# An antibody Fv against Fusarium PNG1

The binder, an antibody Fv, covers a surface of strands, loops and helix on PNG1, an N-glycanase from the Fusarium fujikuroi species complex. Basic side chains face the light chain, while the heavy chain meets glutamates and small nonpolar patches.

Target sequence: MPFSRILSFQDDKWNNPEDSIGTFIGFLRGGRYRCWEAVGPARLAFSELSPDIKNCLETSNIPPADIVSWSIYMVGHTEENAAPEILICSTDSKTRKKLRKLIRDSKIMDKYPGIGLGDVSALPDRPVIRELP

Starting binder: VH: EVQLVESGGGLVQPGRSLRLSCTTSGFIFRYYEISWFRQAPGKGLEWVGFIGKRNRRATAEYAAFVKGRFTISRDDSRSIAYLQMTSLKPEDTAVYYCSRRLWSEREYKYWGQGTLVTVSS VL: DILMTQTPLSLSVTPGQPASISCKSSQSLMYDFDSNSLYWYLQKPGQSPQLLIYEASDRASGVPERFSGSGSGTDFTLKIRRVEAEDVGVYYCMQDLRLPDTFGQGTKVEIK

Co-folded model of the target and the binder:
Amino acid sequence: MPFSRILSFQDDKWNNPEDSIGTFIGFLRGGRYRCWEAVGPARLAFSELSPDIKNCLETSNIPPADIVSWSIYMVGHTEENAAPEILICSTDSKTRKKLRKLIRDSKIMDKYPGIGLGDVSALPDRPVIRELP
Amino acid sequence: EVQLVESGGGLVQPGRSLRLSCTTSGFIFRYYEISWFRQAPGKGLEWVGFIGKRNRRATAEYAAFVKGRFTISRDDSRSIAYLQMTSLKPEDTAVYYCSRRLWSEREYKYWGQGTLVTVSS
Amino acid sequence: DILMTQTPLSLSVTPGQPASISCKSSQSLMYDFDSNSLYWYLQKPGQSPQLLIYEASDRASGVPERFSGSGSGTDFTLKIRRVEAEDVGVYYCMQDLRLPDTFGQGTKVEIK
């Protein structure tokens, strides 16, 4: 038997996202993925990342013509393989792809390497508000 | 710097078993999905399956041709993924590749060099 | 399963000339109005696949500008504006909108 224990094992503040699954919200990417509310550790990580993302977007030269929003979710094929994901939302595909690349290149996400960065045309938990008939 | 290396291929008789390894370095393994692909000699690429990162436990998905004969697993402490193949058939003869991705980026950008499995009597 | 059909299966090109490869899917690969789960890979002789294009039209990092992807829904095209000797290999399209992930049959590109 080789080493029975590896002493280089490390743990960090955010790297246990498994406790982050909240309520089921629905589907993403045409039904390929399921989506849950992000709670617990993922929600806390988002509170640390979101101000940096905001600052990155505000100091960019990207035109302000489109409404942009973002939030964190748990996304996967099954609950057991769901992972935390920040979704950049804009109705314009070119805009959200540019912003996603800008944030990726800024290395903001390196603080939490297990959190993904995706893009969508609408946030999955945004309610449709309407009057009853 | 990101590396994946497949190993464990070889010549085996039909009906036997073989375990392939995907040994990785240069990234934090536990955050990534690992997919297996294969390519029969002179043929195209075919997805075999993947194993997801662990949230509560790692789970795997498989192509239909697997039909319970193959099992994908991972050892996060050693940064190794495995493809356990049982009940091997001549049509399983192929070069087997592993690749990593984050589901949200979905690109299979980094691939190993492959390991050849030959199933022949 | 989503069937991916490539044409032509083989292509012989004079260096410096353009090449064009078609990929058709049996189902739409579109999501979010204008995004497509379509990828292009090149497998050079004796090598592992390398990513060229993702999301139908976005070049992967380090991929030369002579490669371009286009199309939407079920019809996609990879173009090489000026083929170079290093572009020899087999080109594959792939989809990951629905499990299982599936590839086209491949298009072998040779220099003539």

Numbering is sequential along each chain; binder residues are marked heavy or light, and all others belong to the target. All structures and binding outcomes are computational estimates, and none has been measured. Each mutant is built on the best design so far, and its mutations are carried forward only where stated.

## 1. Heavy R30D and heavy Y31H

Heavy R30 has no stable contact, while heavy Y31 rests against target P113 and G114. Carrying both mutations, the binder is predicted to attach less firmly. The aspartate finds no partner and the histidine only grazes P113, suggesting that a smaller ring covers this loop poorly, although the mutations are not separated.

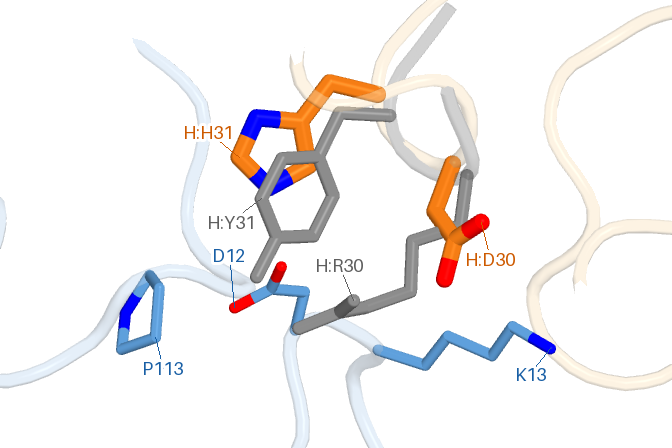
Heavy Y31H and R30D near target D12, K13 and P113, with the old binder overlaid on the new pose, old side chains gray, new ones orange and target residues blue. Throughout, dashed lines are the polar contacts of just the one model drawn; only those that persist from model to model count as bonds in the text.

## 2. Light A60F

Light A60, in CDR-L2, makes no lasting contact with the target. Phenylalanine here tends to leave predicted binding alone. It also touches nothing consistently, probably because the position lies outside the interface.

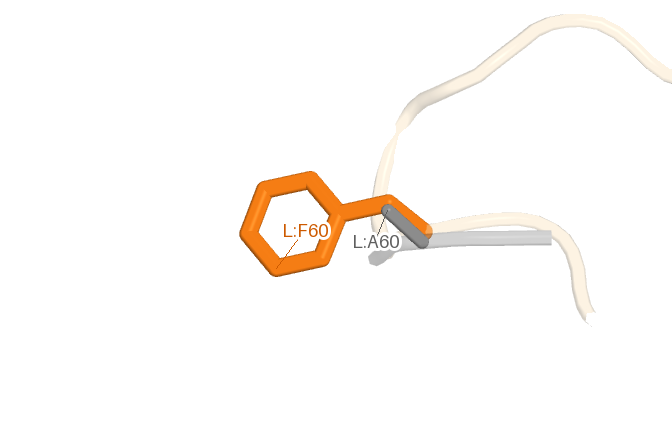
Light A60F, with the old binder overlaid on the new pose and no target residue near enough to draw.

## 3. Heavy E105R and light D58E

Heavy E105 brushes target R100, and light D58 forms a salt bridge with K97 on the same helix. This mutant is expected to bind less tightly than the best design so far. The new arginine lies against target R104, and light E58 loses the bridge. Either charge repulsion or the missing ion pair could be responsible.

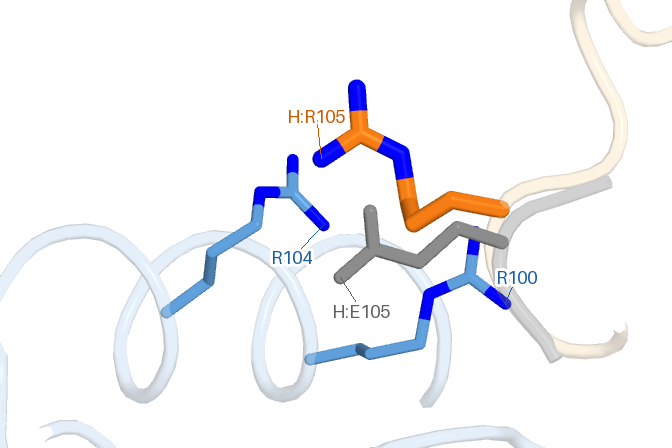
Heavy E105R with target R100 and R104.

## 4. Heavy S104V and light Y31D

Heavy S104 hydrogen-bonds to target E85 and, through its backbone, to R100; light Y31 leans on R29. With these mutations, the modelled attachment is less firm. The valine contacts L117 and G118, and the aspartate pairs with R29. Losing the serine's hydrogen bonds may outweigh that new salt bridge, though removing the tyrosine could also matter.

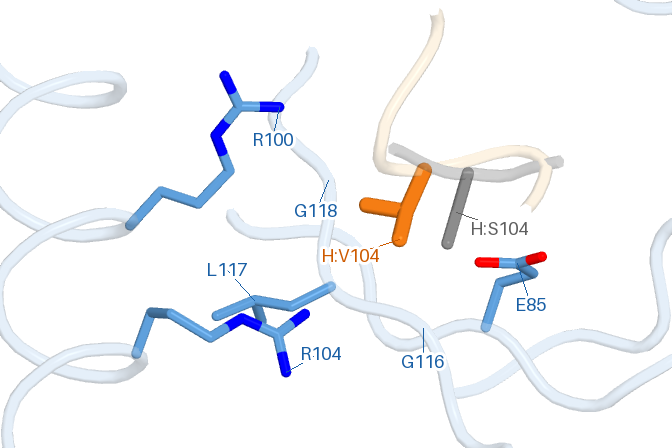
Heavy S104V with target E85, R100, L117 and G118.

## 5. Heavy W103E and light R98Y

Heavy W103 lies across target strand residues Y33, V75 and E85, and light R98 hydrogen-bonds to the G30 backbone. Together the mutations tend to leave computed binding unchanged. The glutamate keeps only the Y33 contact and the tyrosine disengages, suggesting that neither original side chain is essential.

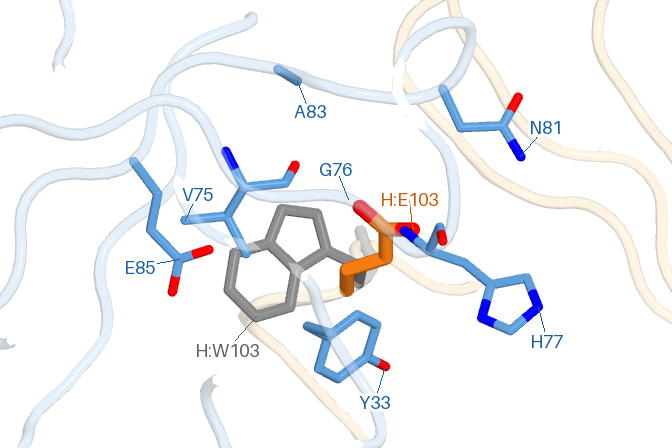
Heavy W103E with target Y33, V75 and E85.

## 6. Heavy I28Y and heavy E105S

Heavy I28 sits against target P113, while heavy E105 only skims R100. The mutant is predicted to bind about as well as the best design so far. Both replacements keep those same contacts, which probably explains the tolerance.

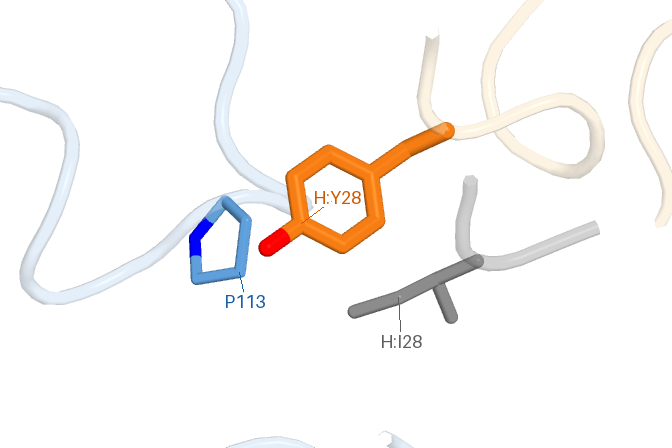
Heavy I28Y with target P113.

## 7. Light E55G

Light E55 forms a salt bridge with target K97. Carrying glycine instead, the binder is expected to attach with about equal firmness. The bridge disappears, so it may contribute little, as is common for ion pairs that compete with water.

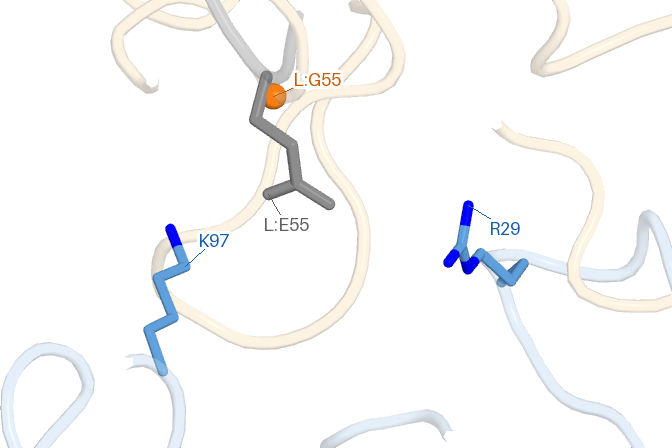
Light E55G with target R29 and K97.

## 8. Heavy K53R and heavy R106P

Heavy K53 touches target A83, and heavy R106 presses against the similarly charged R29. This pair tends to improve predicted binding, and both mutations are carried forward. Heavy R53 still meets A83, the proline scarcely reaches R29, and heavy R30 gains a salt bridge to D12. Relief of charge repulsion is a plausible cause, but neither mutation is tested alone.

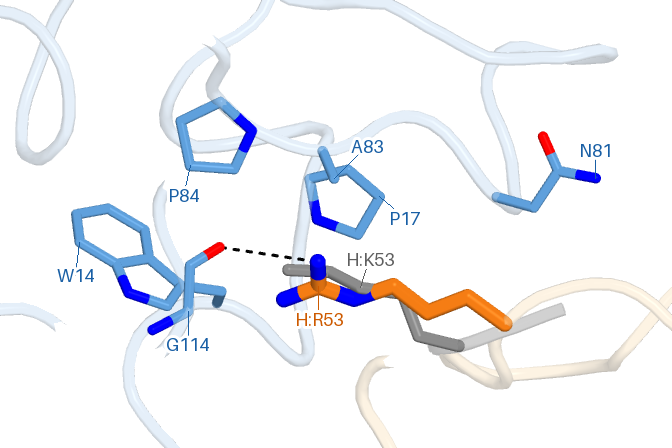
Heavy K53R with target N81, A83 and G114.

## 9. Heavy W103N

Heavy W103, in CDR-H3, now contacts target L28, R29, Y33, V75, E85 and L87. The asparagine mutant is expected to bind more tightly than the best design so far, and is kept. Asparagine hydrogen-bonds to the P84 backbone, and the pose shifts, bringing heavy N55 against E18, E79 and E80 while salt bridges to D12 and K97 lapse. A compact, neutral amide may allow a fit that neither tryptophan nor glutamate offers.

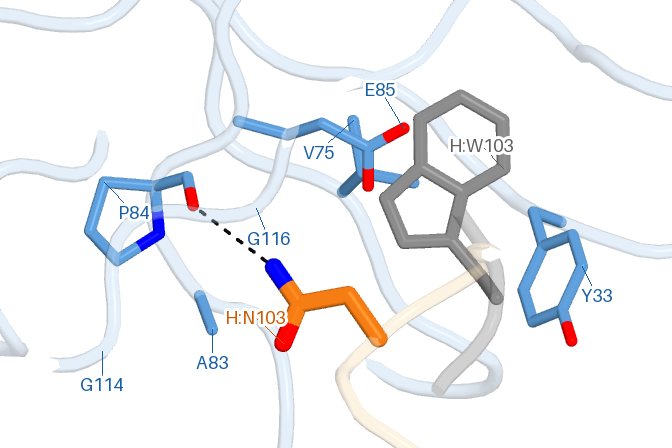
Heavy W103N with target Y33, V75, P84 and E85.

## 10. Heavy G52L and light F33V

Heavy G52 hardly reaches target N81, and light F33 rests on S121. With both mutations, the binder is predicted to attach more firmly, and both are retained. The leucine nestles against H77 and N81; the valine keeps S121 and adds a hydrogen bond from its backbone to R96. Filling space beside the target loop and reseating CDR-L1 may each contribute.

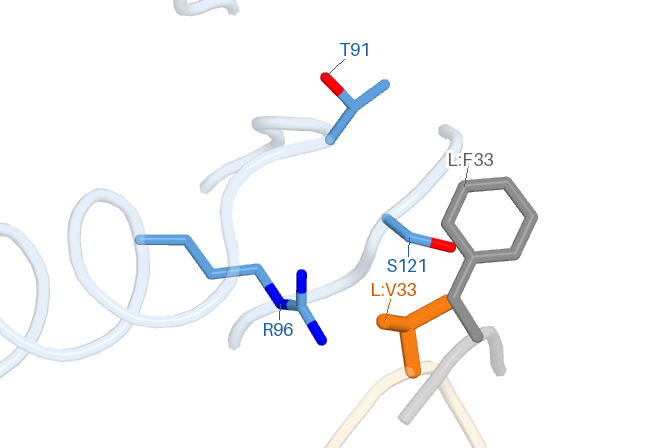
Light F33V with target T91, R96 and S121.

## 11. Heavy N55V and light S35G

Heavy N55 touches target E18 and E80 and hydrogen-bonds to the E80 backbone, while light S35 hydrogen-bonds to R96 and K97. These mutations tend to worsen modelled binding. The valine lies against E80 and N81 without the hydrogen bond, and the glycine loses contact. Removing polar groups at either site, or both, is the likely cost.

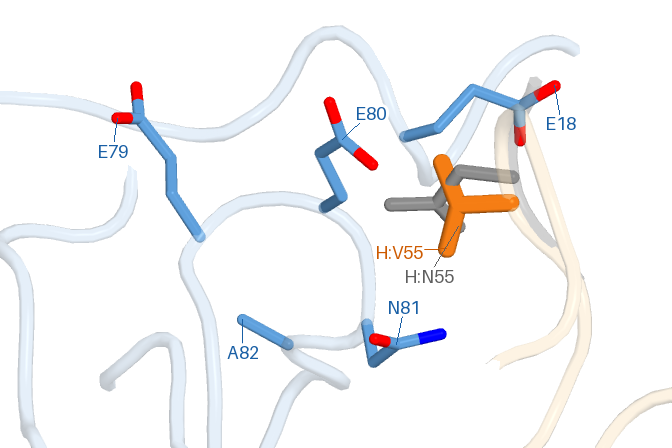
Heavy N55V with target E18, E80 and N81.

## 12. Heavy I28P and light D96G

Heavy I28 contacts target P113; light D96 pairs with R29 and bonds through its backbone to R32. In the prediction, this mutant should roughly match the best design so far. Proline keeps P113 and adds F9, while glycine preserves only the backbone bond. The salt bridge may be dispensable, or offset by gains such as a hydrogen bond from light Y31 to R29.

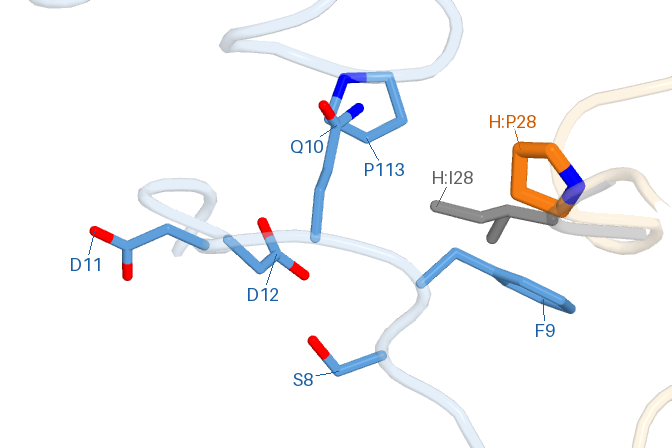
Heavy I28P with target F9 and P113.

## 13. Heavy S104R and light D32R

Heavy S104 touches target Y33 and hydrogen-bonds to E85 and, by its backbone, R29. Light D32 hydrogen-bonds to S121. Carrying both arginines, the binder is predicted to attach far less firmly. Heavy R104 reaches instead to M109, D110 and I115, while light R32 trades the S121 bonds for contact with V120. Despite a new salt bridge to D110, lost hydrogen bonds and extra positive charge near a basic surface probably dominate.

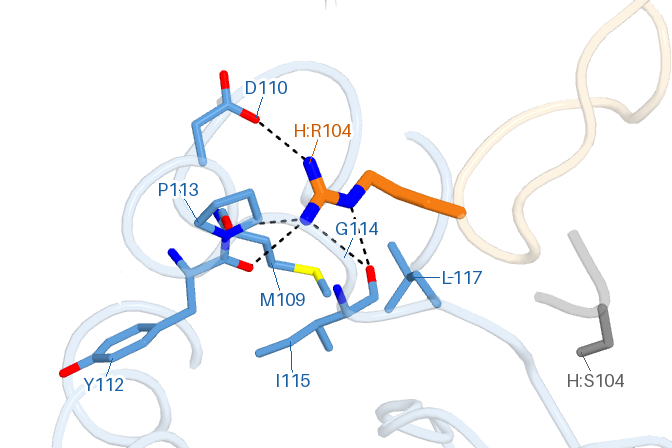
Heavy S104R with target M109, D110, I115 and L117, the old binder overlaid on the new pose.

## 14. Heavy E105H and light D58E

Heavy E105 now pairs with target R104, touches G116 and bonds to the L117 backbone; light D58 only grazes K97. The mutations tend to leave predicted binding as it is. Histidine merely brushes R100 and L117, while light E58 settles against K97. The contacts do not clearly explain why these losses are tolerated.

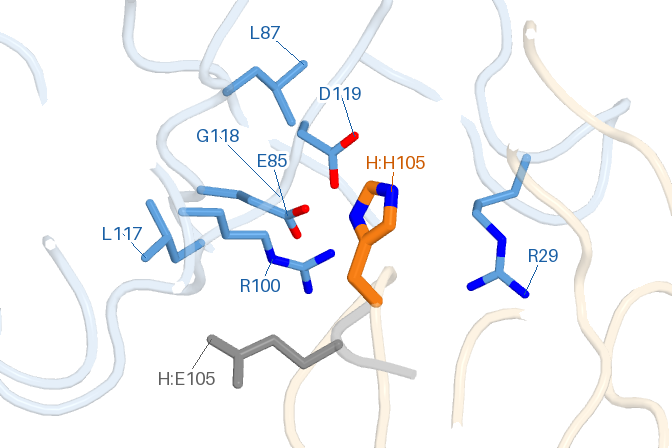
Heavy E105H with target R100, L117 and D119.

## 15. Heavy Y31N and light L99D

Heavy Y31 covers target P113 and G114, and light L99 lies against R32. This mutant is expected to bind less tightly than the best design so far. The aspartate gains a salt bridge to R32, but the asparagine makes only glancing contact with the loop. As with histidine, lost tyrosine packing is a likely cause, though again it is not isolated.

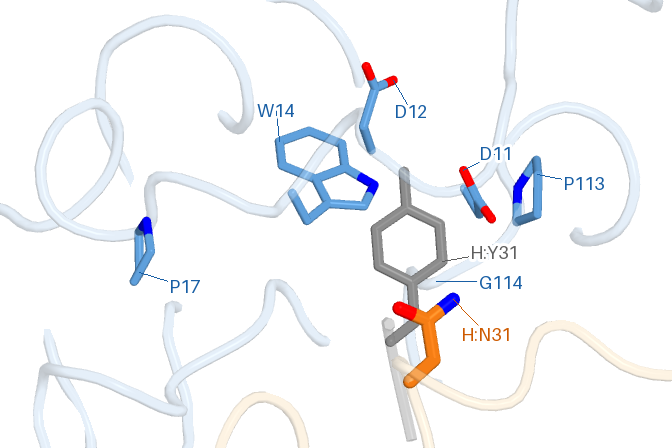
Heavy Y31N with target W14, P113 and G114.

## The resulting design and what the target favors

Mutant 10 is the best overall, combining heavy G52L, K53R, W103N and R106P with light F33V. Its interface is modelled with confidence, and its predicted binding is far better than that of the starting design.

Final binder: VH: EVQLVESGGGLVQPGRSLRLSCTTSGFIFRYYEISWFRQAPGKGLEWVGFILRRNRRATAEYAAFVKGRFTISRDDSRSIAYLQMTSLKPEDTAVYYCSRRLNSEPEYKYWGQGTLVTVSS VL: DILMTQTPLSLSVTPGQPASISCKSSQSLMYDVDSNSLYWYLQKPGQSPQLLIYEASDRASGVPERFSGSGSGTDFTLKIRRVEAEDVGVYYCMQDLRLPDTFGQGTKVEIK

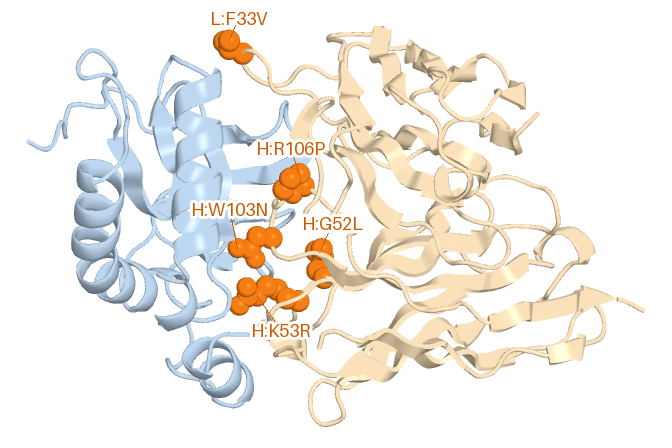
The final complex, with the target pale blue, the binder pale orange and side chains that differ from the start as orange spheres.

On the heavy chain, the predictions favor compact, neutral hydrogen-bonding residues: heavy N103 near the target strands, heavy S104 at E85 and heavy N55 at the E80 backbone. They also favor an aromatic heavy Y31 over P113 and G114, and a nonpolar heavy L52 against H77 and N81. Of these, only heavy N103 is supported by a single mutation.

On the light chain, the favored design offers polar or acidic groups, with light D32 at target S121 and light S35 at R96 and K97, while light V33 and light L99 supply packing. Heavy position 28 and light positions 55 and 60 appear tolerant.

The predictions argue against arginine at heavy positions 104 to 106, near the target's own arginines, against shrinking heavy Y31, and against giving up established hydrogen bonds or packing merely to gain a salt bridge.